Biochemist: The target is isoleucyl-tRNA synthetase from Gammaproteobacteria, the enzyme that loads isoleucine onto its tRNA.

Its sequence, possibly a single domain, is: MRFWDELLKVRGEVNKVIEQARADKKVGGSLEAAVTLYAEPELSAKLTALGDELRFVLLTSGATVADYNDAPADAQQSEVLKGLKVALSKAEGEKCPRCWHYTQDVGKVAEHAEICGRCVSNVAGDGEKRKFA

The starting minibinder, 93 residues long, is: SSKKVRKEIKLLFETFEELFKKNMPGVKKEVEKNLKKLEKVKDKDLKKFFEKDFKKFFLKGLKYLSKKQRKRAKRMYRIHKRMMKEMFKQLNQ

The two are predicted to dock like this:
């Protein structure tokens, strides 16, 4: 099976979980949701290789890949991809307006109260390594 | 199936609405209009609707985003354009 075919199936299974969560009023939209994909080794390796782009493929705030056997009892078993279970979590914290990532560190730096700490570090230039040498 | 394609197009409109809503005036009404149009689109015209009407909506919303947000939105758009291309191939099988 081509990887794009597998990815469409993963996306479909994630959409089912998010649609149910929206119907239950747990989230307002997919970008308020984070998901964990409990996948068997071959699929897990493919999904992990996407890195940060996985959440863009899934249209979620976050996406984590974990071992299939670590899935909690309430994870949704995929009927289409038997080596996949999907768990939903609401994205915690506040959506950073710059990176659209939900995190708990939005507003923790006073001079940039509206963005998350990762974006503050990038804006403020704290990544200059020469100041420690 | 055409039902799956229609659900995906609807999801894309709703997700990009969420991305644009802080900056783009009237975005909810524009999405509602496009979703009503989608209900009337024939199966054979779904690809054309996505490639034209969703693209038009996306390009309009893009104008309201910062440079960094625009780059990320474009990446999301390209990924999903490719995913929809694969779904349209499957629809014709």

What does the site look like?

Structural biologist: The target offers hydrophobic surface at W4, L8, L31, F56, V57, L59 and W100, alongside charged residues such as R11, E53 and R98. The binder meets it mainly through helices 1 and 4. All the structures here, and every verdict on how a mutation affects binding, come from computation rather than measurement. Each round is compared with the baseline, the best design so far.

Biochemist: What does T15S do in binder helix 1?

Structural biologist: It ranks about the same, so the baseline stays. Threonine touches the target's L31 and L59, while serine, a methyl group smaller, reaches only L59. That L31 contact seems dispensable.

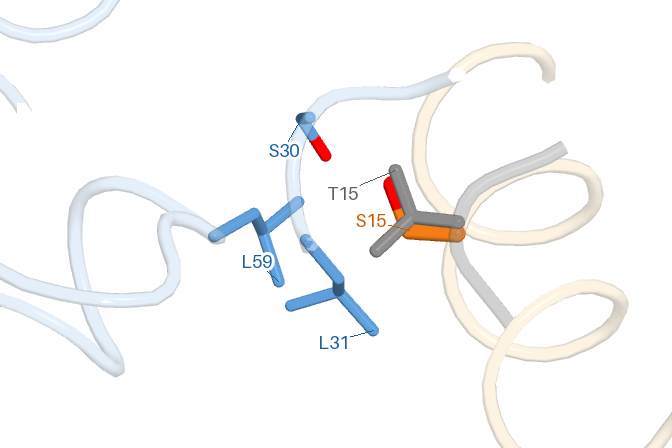
T15S near target S30, L31 and L59, with the old side chain gray, the new one orange and target residues blue. Each close-up shows one of several predicted models, with close polar atoms joined by dashes; only those that persist from model to model count as bonds in the text.

Biochemist: And H80Y, in helix 4?

Structural biologist: Predicted affinity decreases. Histidine hydrogen-bonds to the target's R11 and the backbone of F56 and V57, and rests against L59. Tyrosine cannot be placed reliably in the prediction, so poor fit of its larger ring is only a guess.

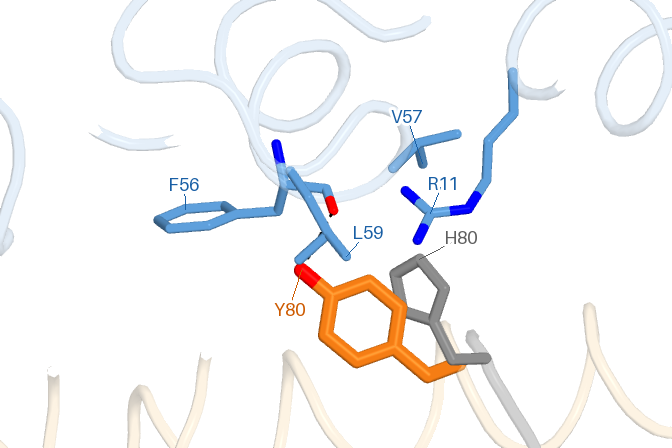
H80Y with target R11, F56, V57 and L59.

Biochemist: How about R72L, on the same helix?

Structural biologist: The predicted effect is neutral, and it is not kept. Leucine still touches the target's C99 but gives up arginine's contact with W100 and its hydrogen bond to the R98 backbone, apparently at little net cost.

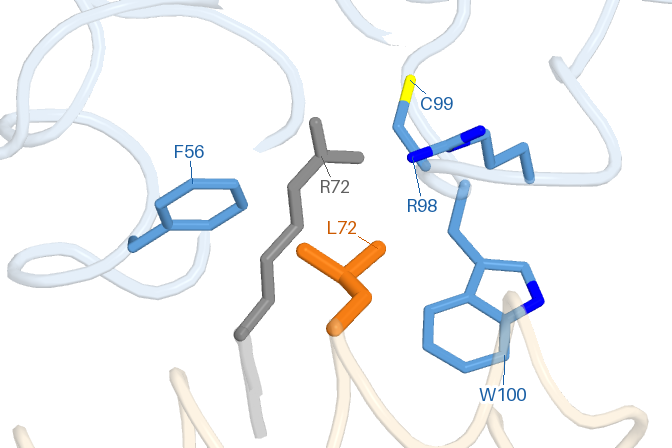
R72L beside target F56, R98, C99 and W100.

Biochemist: What happens with E14Q and L19V together, in helix 1?

Structural biologist: The ranking hardly moves, and neither is kept. A salt bridge to the target's R22 becomes a hydrogen bond from Q14, while the shorter V19 retains target W100 but loses L31.

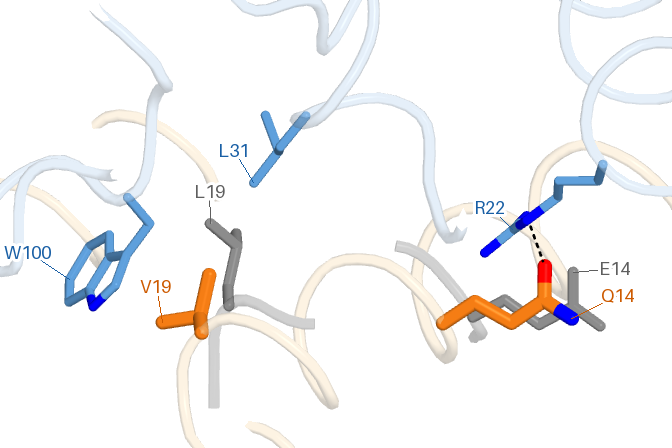
E14Q and L19V with target R22, L31 and W100.

Biochemist: What does H80Q do?

Structural biologist: It ranks far higher and becomes the baseline. Glutamine has the same target partners as histidine: R11, L59 and the backbone of F56 and V57. Elsewhere, binder L12 and M76 gain contact with target L59, while some other packing is lost. The flexible amide may offer better hydrogen-bond geometry, but the contacts alone do not explain so large a gain.

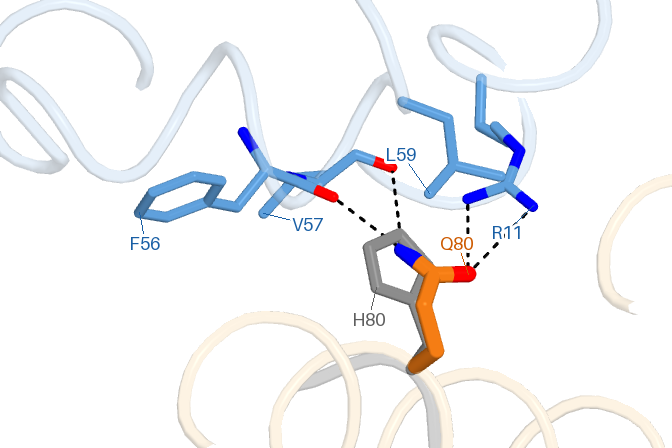
H80Q with target R11, F56, V57 and L59.

Biochemist: And L12V in helix 1 with E86D in helix 4?

Structural biologist: Predicted affinity decreases sharply. V12 loses leucine's contact with target L59, while D86 still lies against W4. The binder also loses links to the target's N15, R22 and V57 backbone. Both side chains get shorter, and either could be responsible.

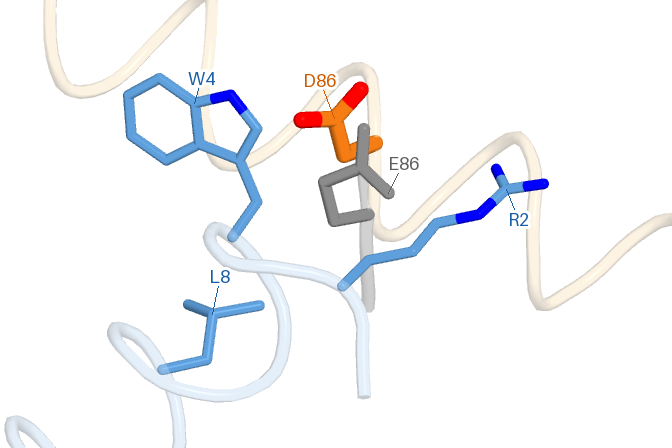
E86D near target R2, W4 and L8.

Biochemist: What about Q80W with M83Y, both in helix 4?

Structural biologist: The pair is computed to be strongly unfavorable. W80 keeps a hydrogen bond to the target's F56 backbone but loses those to R11 and V57. Y83 adds target L7 to methionine's contacts with L8, R11 and V57. Aromatic bulk may be a poor trade for those polar bonds, though this round cannot separate the two mutations.

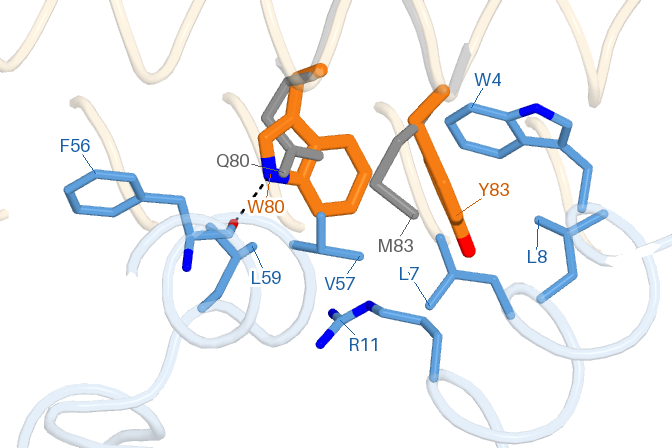
Q80W and M83Y near target L7, L8, R11, F56 and V57, with the old binder laid onto the new pose.

Biochemist: How does R75W fare in helix 4?

Structural biologist: It ranks lower, so the baseline still carries only H80Q. Arginine forms a salt bridge with the target's E53 and touches F56. Tryptophan lies against both and V120, but the binder shifts, and its L12 and M76 leave target L59. The lost charge pair or the shift could account for the drop.

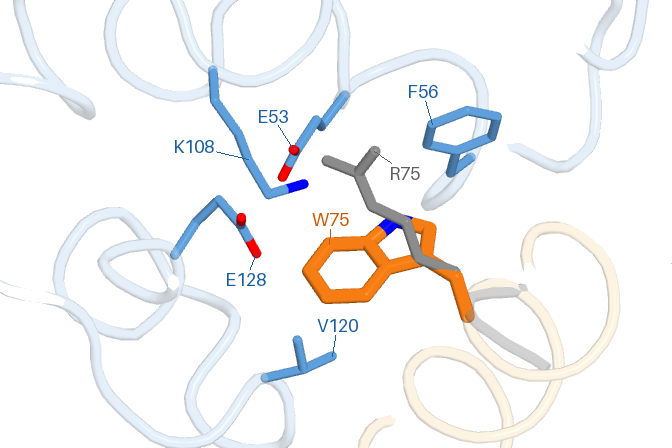
R75W near target E53, F56 and V120, with the old binder laid onto the new pose.

Biochemist: And M83W?

Structural biologist: The predicted effect is strongly negative. Tryptophan adds the target's W4 and L7 to methionine's contacts, yet binder Q80 loses its hydrogen bond to the target's V57 backbone. The rigid ring may touch more surface at the price of disturbing its neighbor.

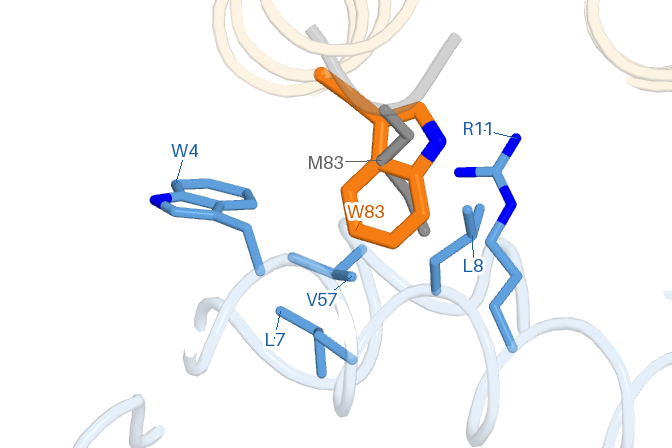
M83W among target W4, L7, L8, R11 and V57.

Biochemist: What comes of R72E with R75W?

Structural biologist: Predicted affinity increases greatly, and both join H80Q in the baseline. In the previous baseline, R72 touches the target's F56 and sits near the like-charged R55. E72 instead forms salt bridges with target R98, R118 and R130 and nestles against C99 and W100. W75 trades the E53 salt bridge for packing against E53, F56 and R130. Since R75W alone ranks lower, the gain points to E72, probably because its charge complements that arginine cluster. Whether W75 helps in this setting remains unknown.

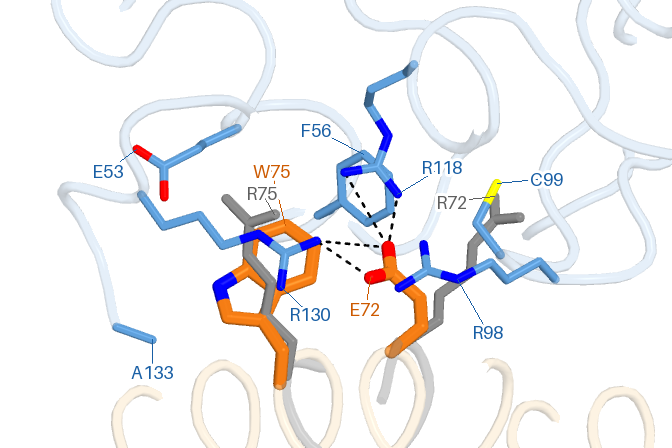
R72E and R75W near target E53, F56, R98, R118 and R130, with the old binder laid onto the new pose.

Biochemist: What about E8D in helix 1 and K68W in helix 4?

Structural biologist: They rank level with the baseline, which stays. D8 preserves the salt bridge to target R11 and the hydrogen bond to N15. W68 keeps its backbone bond to target R98 and its contact with V123, adding packing against R98 and I115 with no evident net benefit.

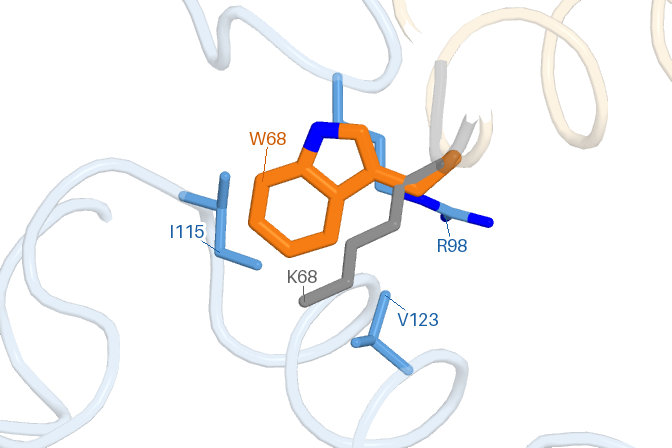
K68W beside target R98, I115 and V123.

Biochemist: What do Q80V and Q90N do, both in helix 4?

Structural biologist: The design ranks worse, and both are dropped. Valine has no polar group to keep glutamine's hydrogen bonds to the target's R11 and F56 backbone, and it only brushes L59. The shorter N90 loses a hydrogen bond to target D5 and most of its contact with L8. Either loss could explain the drop.

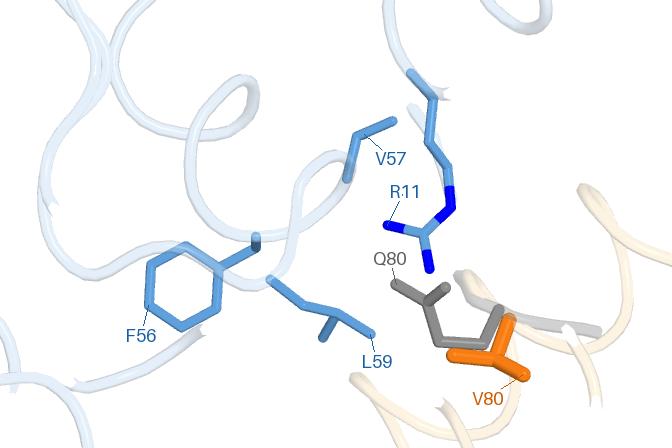
Q80V with target R11, F56, V57 and L59.

Biochemist: And L12I with R78K?

Structural biologist: Predicted affinity is essentially unchanged, so neither carries forward. Before and after, binder position 12 only grazes the target's R11 and L59, and position 78 in helix 4 only grazes A133. Conservative swaps that roughly preserve size plausibly matter little at such light contacts.

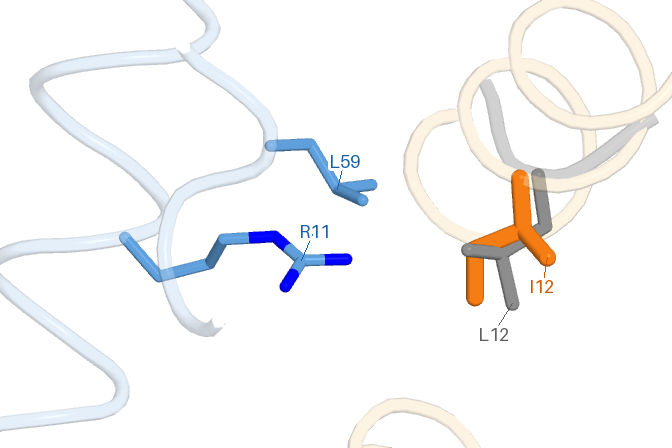
L12I near target R11 and L59.

Biochemist: How do L19I and E86R fare?

Structural biologist: The pair is computed to be neutral and is left behind. I19 keeps target W100 and gains L31, but loses its backbone hydrogen bond to W100. R86 stays against target W4 and adds L8, suggesting that position 86 does not need a negative charge.

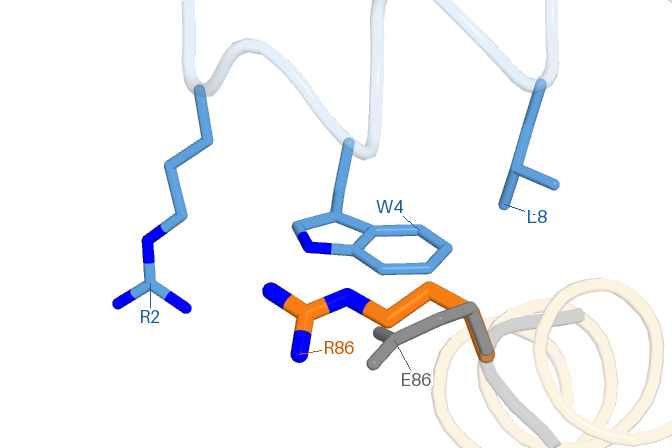
E86R near target R2, W4 and L8.

Biochemist: What about E86W on its own?

Structural biologist: It ranks no higher or lower to speak of, so glutamate stays. Tryptophan keeps the contact with the target's W4 and spreads onto M1 and L8, while binder M83 loses its own contact with W4. The changes may offset each other, or this position may simply contribute little.

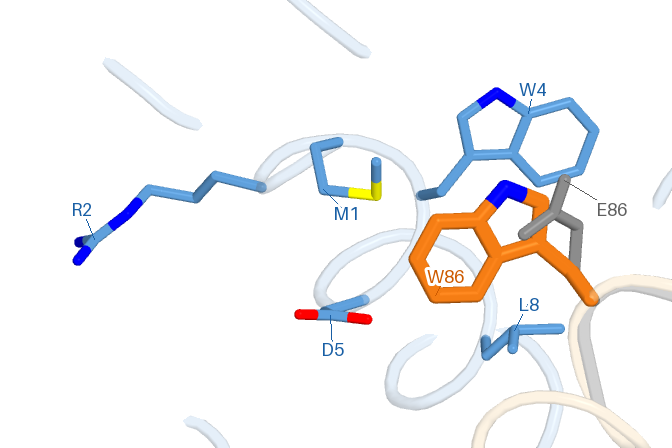
E86W beside target M1, R2, W4, D5 and L8.

Biochemist: And E72K with M83G?

Structural biologist: Predicted affinity decreases steeply, and the baseline holds. K72 still touches the target's C99 and W100, but the salt bridges to R98, R118 and R130 are gone. Glycine, with no side chain, gives up nearly all of methionine's packing against target W4, L7, L8, R11, V57 and F132. Both the reversed charge and the emptied hydrophobic patch are plausible causes, and this round cannot apportion them.

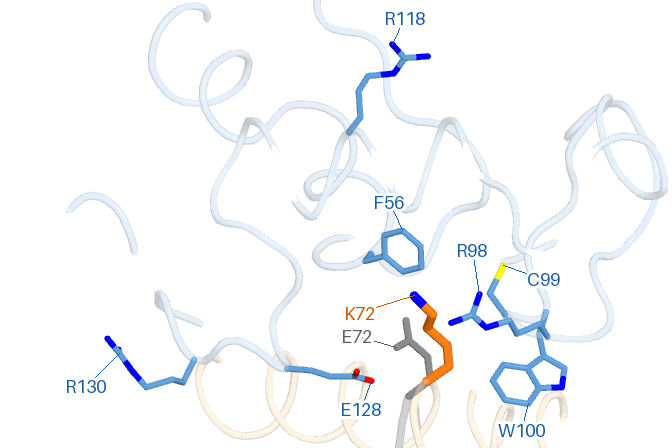
E72K near target R98, C99, W100, R118 and R130.

Biochemist: Which design ranks best overall?

Structural biologist: The one carrying R72E, R75W and H80Q, all in helix 4. It ranks far higher than the start, and its interface is predicted with confidence.

Its sequence is: SSKKVRKEIKLLFETFEELFKKNMPGVKKEVEKNLKKLEKVKDKDLKKFFEKDFKKFFLKGLKYLSKKQRKEAKWMYRIQKRMMKEMFKQLNQ

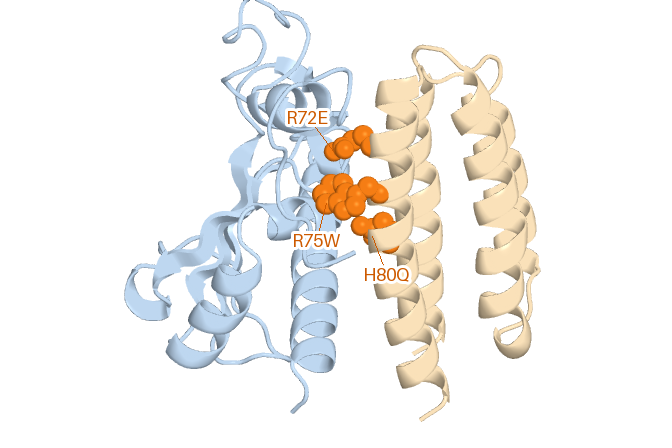
The whole final complex, with the target pale blue, the binder pale orange and the side chains changed by R72E, R75W and H80Q as orange spheres.

Biochemist: So what does this target want from a binder?

Structural biologist: The predictions favor an interface carried by binder positions 72, 80 and 83. At 72 they favor a negative charge facing the target's R98, R118 and R130, seen here only alongside W75, which is unfavorable without it. At 80 they favor glutamine, a slim polar side chain that hydrogen-bonds to target R11 and the F56 backbone. At 83 they favor keeping methionine, a flexible hydrophobic side chain that fits among target L8, R11 and V57.

Designs with tyrosine, tryptophan or valine at 80, or with an aromatic ring or glycine at 83, all rank lower, although several carry a second mutation. Shortening 12 and 86 together is also computed to be unfavorable. Binder positions 8, 14, 15, 19 and 78 tolerate the conservative changes tried, and extra bulk at 68 or 86 brings no clear predicted gain. Overall, the predictions favor matched charge and well-fitted side chains over simply touching more of the target.